The target is a CBM39 domain-containing protein from Endopterygota.

Target sequence: MSGAYKVPNARVQKLCPNGFKVSIPHESGISLFAFHGKLNEKMNGLEAGTWSQDITRSEGGRWTFTNTNTRLKGGDTLYFWTYVLKDGIGYRQDNGIHVF

Starting minibinder sequence: SRLMARLLERAEELVDEIEKHVPDIDEDLVEELREKLEEAKSGGASKAEKREALKKARNLLMANFNIEPNKDAVELIEVLRKMIELV

Predicted starting complex, target first:
Amino acid sequence: MSGAYKVPNARVQKLCPNGFKVSIPHESGISLFAFHGKLNEKMNGLEAGTWSQDITRSEGGRWTFTNTNTRLKGGDTLYFWTYVLKDGIGYRQDNGIHVF
Amino acid sequence: SRLMARLLERAEELVDEIEKHVPDIDEDLVEELREKLEEAKSGGASKAEKREALKKARNLLMANFNIEPNKDAVELIEVLRKMIELV
């Protein structure tokens, strides 16, 4: 009836001195955001990757995966996919990529 | 622990409910979910191996129930998350 939700492109932010965040905005009805990623290595399908985490609470209007210990350098590339539960329906965005 | 045993039993029940109620369910998916739960029960598996089996089960659900509402799949994702934390 209404238009289908699509997982929005994630915001990827480098942190100082180490790490990064991957986040999406909150919308009513979202109950889970899941992140799955690898650094400098393409994902093999929908594998969990080096980092696989479910986020069950939003903060500041966003659902955020946070890493604080990875040393990043120019050209490092994050490959990832994300999943959102909204109103009991799962939505997936494949083939995420971000170059730092 | 008693909580982990209860969560495992609930997870197995939810797989059964999914198989029963999802029309034309991919039986390979159901078999793989059961295999991962059996791996998580294994006395010979390390905590890390059990955690990885449970994460794979969670990934299978996220990959396969991404368009249609299914309350049992949603509950199973939550049960698996709790088991991953407890392992």

All structures and binding changes here come from computer predictions, and none has been measured in the lab.

N59M is predicted to destabilize the complex with the target. Binder Asn59, in helix 3, rests against target Ala48, but with methionine there the model cannot settle on a binding pose. The longer side chain may need more room than this spot offers. The starting sequence remains the working design.

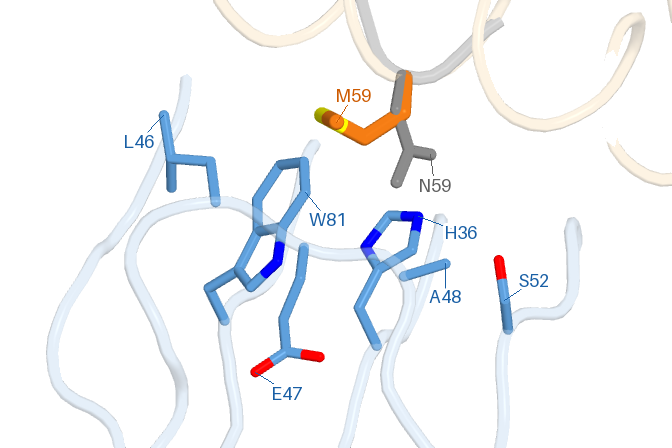
N59M beside target Ala48 and Trp81, with the old side chain in gray, the new one in orange and target residues in blue. Only one of the repeated predictions is pictured each time, with dashes for its possible hydrogen bonds; the description keeps to bonds found in a majority of the models.

N59A comes out as strongly affinity-enhancing in the prediction. Alanine keeps the contact with target Ala48 and also meets Trp81. Nearby, binder Lys55 now packs against target Ser52, binder Arg58 hydrogen-bonds to the Ser52 backbone, and binder Met62 reaches target His36. A smaller side chain bringing more contact suggests that helix 3 can now sit more snugly. This mutant becomes the working design.

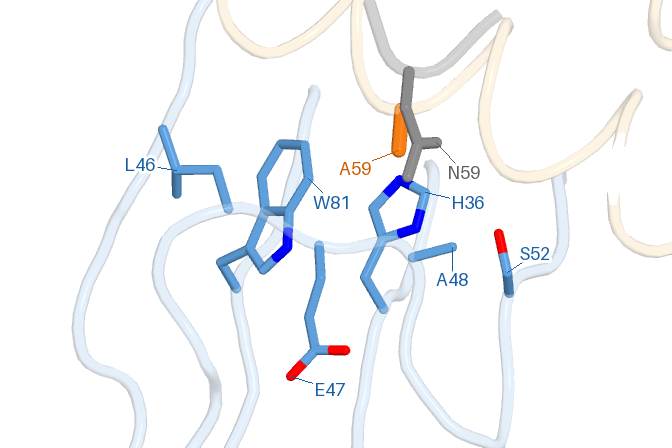
N59A with target Ala48, Ser52 and Trp81.

The model says A63P greatly weakens the interface. Binder Ala63, also in helix 3, lies against target Leu46 and makes a backbone hydrogen bond to Arg92. The proline mutant has no reliable pose. Proline lacks an amide hydrogen and tends to distort helices, so it probably disturbs the backbone geometry behind those contacts. Ala63 stays.

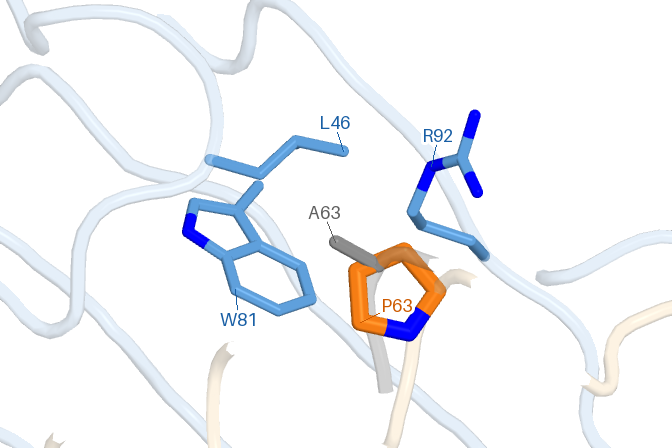
A63P with target Leu46, Trp81 and Arg92.

Under R81Y, the interface is expected to become much weaker. Binder Arg81, in helix 4, lies against target Asp54 and Thr56, and tyrosine touches the same residues, so the contacts alone don't explain the drop. One plausible reason is that a neutral ring gives up the favorable positive charge near Asp54. The swap is dropped.

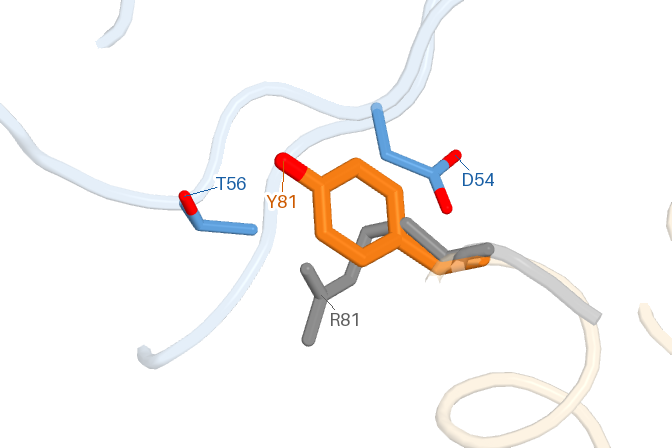
R81Y with target Asp54 and Thr56.

If A59F is engineered into this binder, the target should find it a far looser partner, by the model's estimate. Binder Ala59 fits against target Ala48 and Trp81, whereas phenylalanine leaves the docking uncertain, as methionine did. Both are hydrophobic, so the likely trouble is bulk. The working design keeps its alanine.

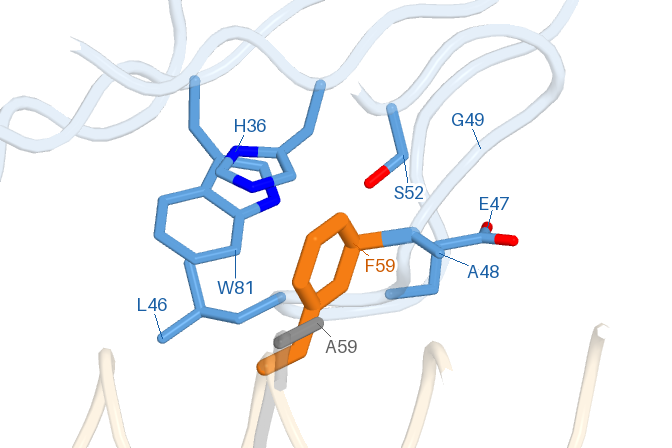
A59F with target His36, Ala48 and Trp81.

As a result of M62H, a large amount of predicted affinity is gained. Binder Met62, in helix 3, packs against target Ala34, His36, Trp81 and Tyr83. Histidine gives up Ala34, keeps Trp81 and Tyr83, and forms a hydrogen bond with His36. Binder Arg58 also picks up target Gln53, and binder Phe65 gains a backbone hydrogen bond to Tyr83. A flat, polar ring seems to suit this patch because it can lie against aromatics while satisfying a polar neighbor. The working design is now N59A/M62H.

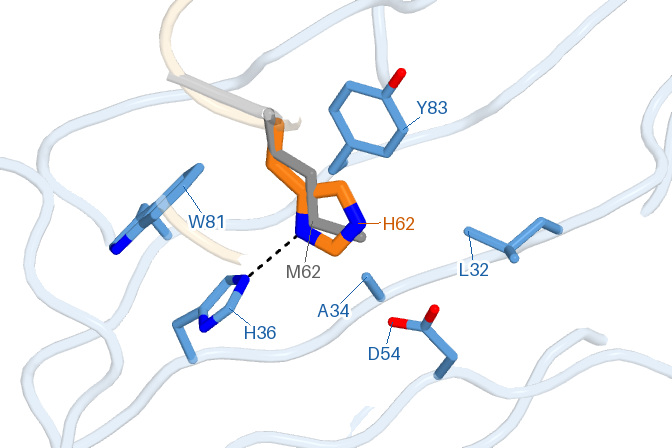
M62H with target Ala34, His36, Trp81 and Tyr83.

R58Y sharply destabilizes the modelled complex. Binder Arg58, in helix 3, hydrogen-bonds to both the side chain and the backbone of target Ser52, packs against Gln53 and Asp54, and forms a salt bridge with Asp54. With tyrosine, no convincing binding mode emerges. Its rigid ring and single hydroxyl presumably cannot replace a flexible, charged group with several hydrogen-bond donors. Arg58 is retained.

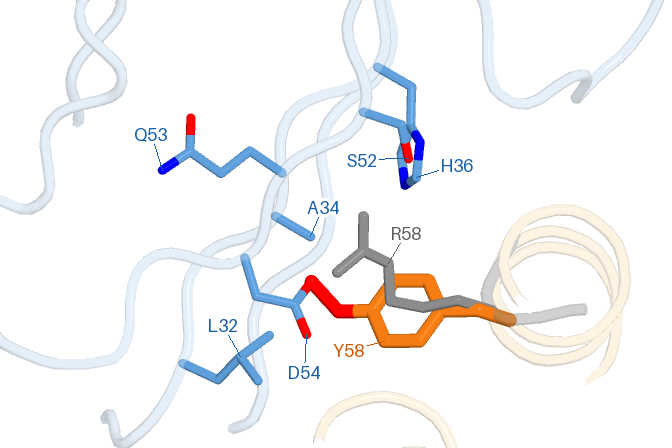
R58Y with target Ser52, Gln53 and Asp54.

F65Y is computed to be about affinity-neutral. Binder Phe65 sits in the loop between helices 3 and 4 and meets target Tyr83 through a backbone hydrogen bond. Tyrosine preserves that bond, and its extra hydroxyl finds no new partner on the target. The working design is unchanged.

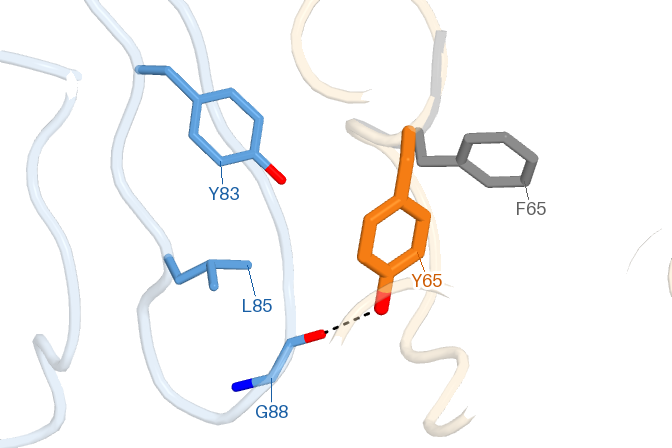
F65Y with target Tyr83, Leu85 and Gly88.

According to the model, F65Q leaves the interface about as strong as before. The contacts do shift: in place of the bond to target Tyr83, glutamine hydrogen-bonds to the backbone of Gly90 and lies along Gly90, Tyr91 and Arg92. Binder Val74 gains target Gly88, while binder Arg58 loses Gln53. These gains and losses may simply cancel, and the swap is not carried forward.

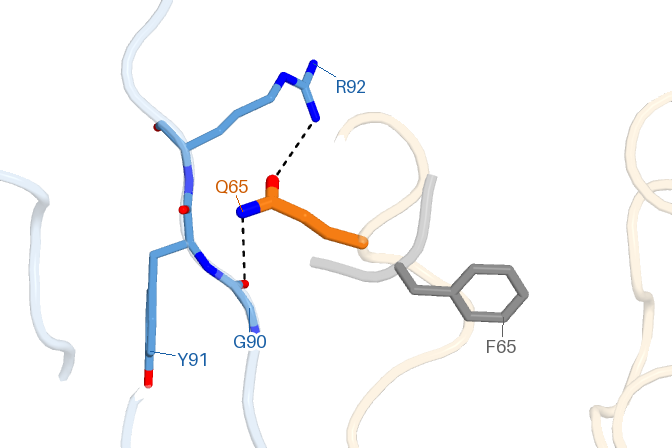
F65Q with target Gly90, Tyr91 and Arg92.

With V74A, the predicted interface becomes weaker. Binder Val74, in helix 4, packs against target Leu85, but alanine only grazes Leu85 and Gly88. Elsewhere, binder Ala59 picks up contact with target Trp81 and binder Arg58 loses Gln53. A lone methyl group is probably too short to maintain the hydrophobic contact with Leu85, so valine stays.

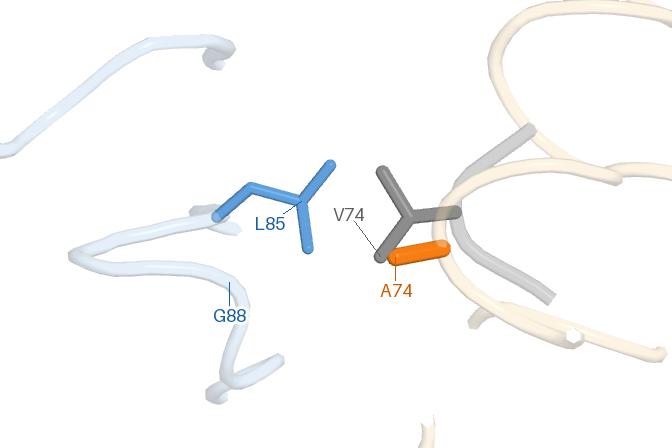
V74A with target Leu85 and Gly88.

Put R81L into the binder and the target is predicted to find it a much looser partner. Leucine hardly reaches target Asp54 and Thr56, where arginine packed, and the backbone hydrogen bond from binder Phe65 to target Tyr83 disappears. Tyrosine kept the packing and also fared badly, so the shared loss of positive charge is the simplest explanation for both mutants. Arg81 remains.

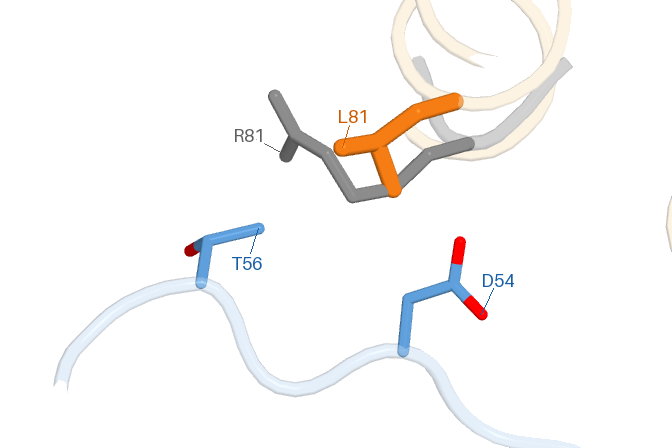
R81L with target Asp54 and Thr56.

N66V brings a gain in predicted affinity. Binder Asn66, in the loop, only brushes target Gly90, Tyr91 and Arg92, while valine packs against all three. The gain comes even though binder Phe65 loses its backbone hydrogen bond to target Tyr83. A compact nonpolar side chain likely sits well on this strand, where glycine leaves the surface open, and it costs less to bury than an amide. The working design becomes N59A/M62H/N66V.

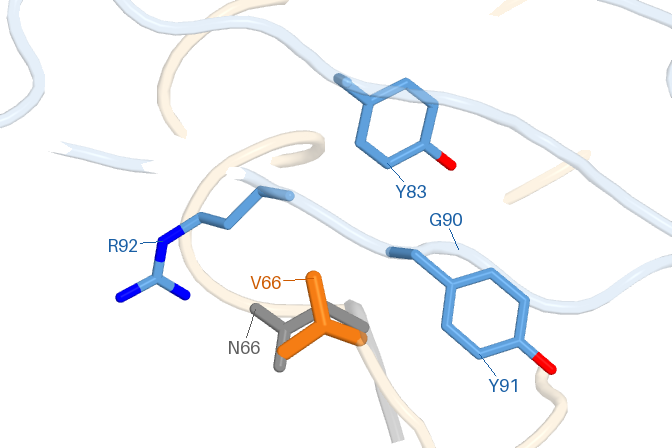
N66V with target Gly90, Tyr91 and Arg92.

A63L is predicted to destabilize the complex severely. Like alanine, leucine touches target Leu46 and keeps the backbone hydrogen bond to Arg92. However, binder Val66 loses target Tyr91 and Arg92, while binder Ala59 regains Trp81 and binder Phe65 recovers its bond to Tyr83. The extra bulk may nudge the neighboring loop off the target strand. Together with the proline result, this suggests that position 63 needs a small, helix-friendly residue, and Ala63 is kept.

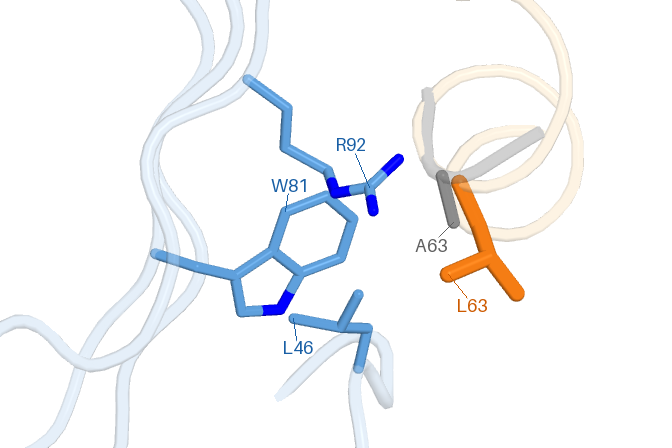
A63L with target Leu46, Trp81 and Arg92.

A59T registers as affinity-reducing in the model. Binder Ala59 touches just target Ala48 in the working design, whereas threonine touches His36, Glu47, Ala48 and Trp81. Binder Phe65 bonds to target Tyr83 again and binder Val74 gains Gly88, but binder Val66 loses Tyr91. The added contacts at 59 may reflect crowding, which would fit asparagine, methionine and phenylalanine all trailing alanine too. The swap is rejected.

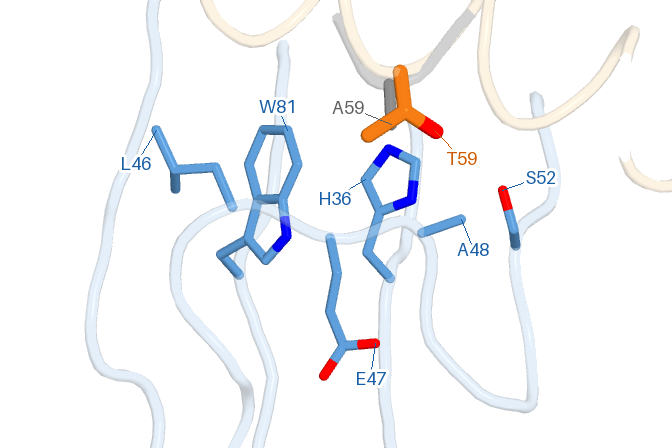
A59T with target His36, Glu47, Ala48 and Trp81.

The model says F65M weakens the interface. In the current working design, binder Phe65 makes only glancing contact with target Tyr83 and Gly90, and methionine does the same. Binder Val66 loses target Arg92, while binder Val74 gains Gly88. The effect may be indirect, through the loop's shape, but the contacts don't make clear why methionine hurts when glutamine was tolerated before Val66 arrived. Phe65 stays.

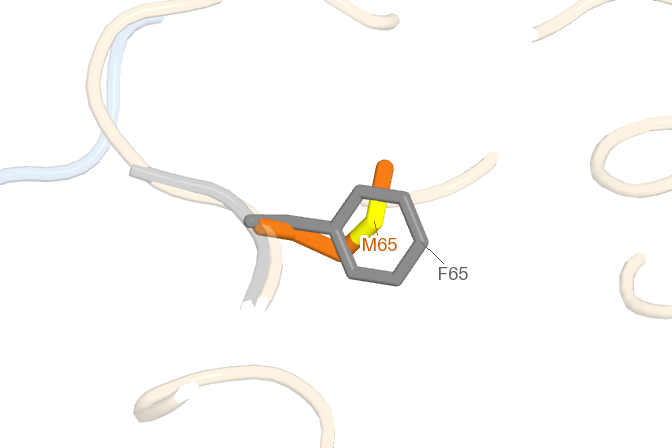
F65M, with no target residue close enough to be drawn.

Under V74L, the interface is expected to get weaker. Leucine keeps valine's contact with target Leu85 and adds Gly88, and binder Ala59 again meets target Trp81, so no lost contact accounts for the result. Since alanine also does worse, valine may just be the best-fitting size, and it remains in the working design.

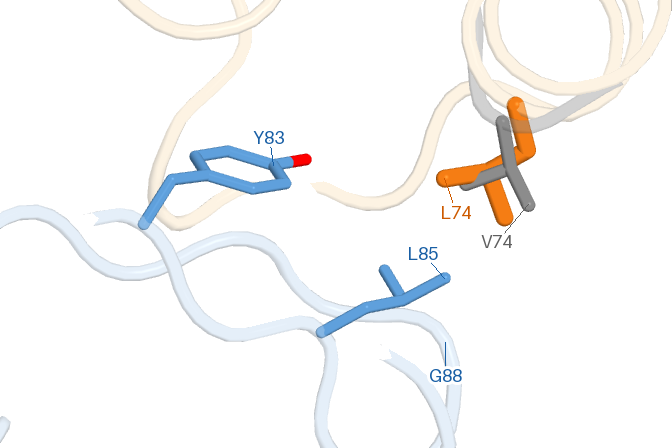
V74L with target Tyr83, Leu85 and Gly88.

If I67P is built in, the prediction makes the binder an essentially unchanged partner for the target. Binder Ile67, in the loop, forms a backbone-to-backbone hydrogen bond with target Gly90. Proline loses that bond and packs against Tyr91 instead, while binder Val66 gains target Tyr83 and binder Ala59 gains Trp81. The new packing, perhaps helped by a stiffer loop, seems to offset the lost bond. The swap is not adopted.

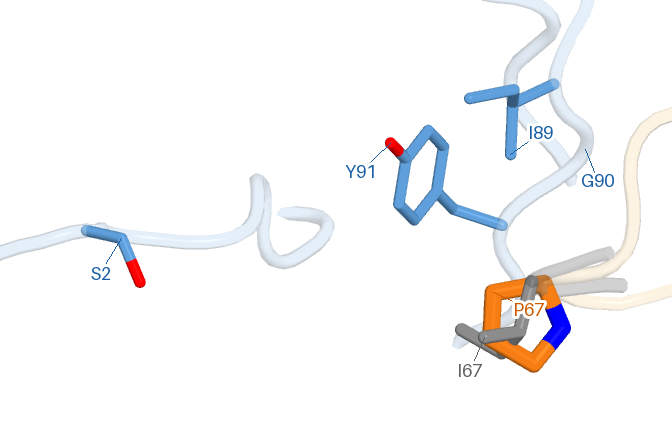
I67P with target Ile89, Gly90 and Tyr91.

With I77V, predicted affinity is neither appreciably gained nor lost. Binder Ile77, in helix 4, packs against target Tyr83, while the shorter valine loses that contact and only skims Leu32 and Asp54. That particular contact apparently contributes little. The working design keeps Ile77.

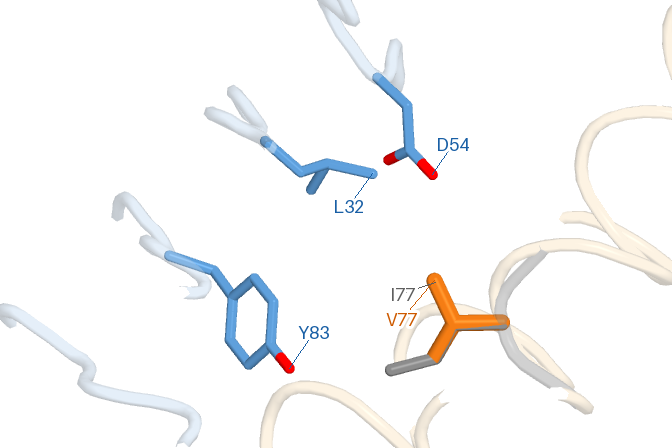
I77V with target Leu32, Asp54 and Tyr83.

The best design overall is N59A/M62H/N66V, which is predicted to bind far better than the starting sequence and has a confidently modelled interface.

Final sequence: SRLMARLLERAEELVDEIEKHVPDIDEDLVEELREKLEEAKSGGASKAEKREALKKARALLHANFVIEPNKDAVELIEVLRKMIELV

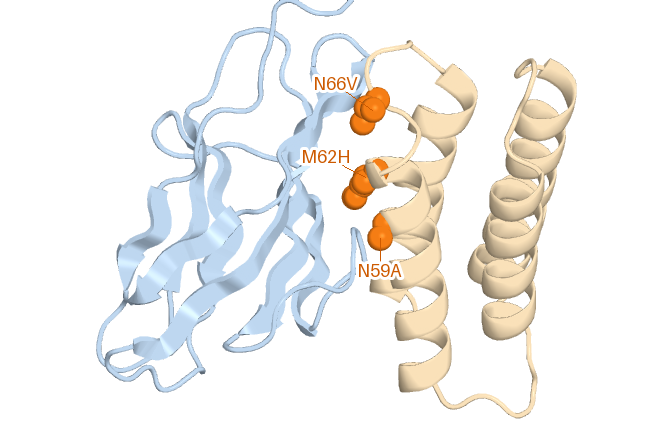
The whole final complex, with the target in pale blue, the binder in pale orange and the side chains changed by N59A/M62H/N66V as orange spheres.

For this target, the predictions favor a binder whose helix 3 sits close to the surface. That means alanine at binder position 59, against target Ala48, and at 63, against target Leu46 with a backbone bond to Arg92. Every larger residue tried at either site does worse, including proline at 63. Between them, position 62 favors histidine, which can hydrogen-bond to target His36 while packing on Trp81 and Tyr83.

Around target Asp54, the predictions favor positive charge: binder Arg58 for the salt bridge and the bonds to target Ser52, and binder Arg81 alongside target Asp54 and Thr56. Each neutral replacement tried is very costly. Compact hydrophobic side chains suit two other spots, with valine at binder 66 on target Gly90, Tyr91 and Arg92, and valine at binder 74 on target Leu85, where both alanine and leucine fall short.

Binder positions 65, 67 and 77 are more forgiving, though none of their swaps helps and methionine at 65 hurts. The main things the predictions advise against are crowding helix 3, removing either arginine, and assuming that a side chain touching more of the target will bind it better.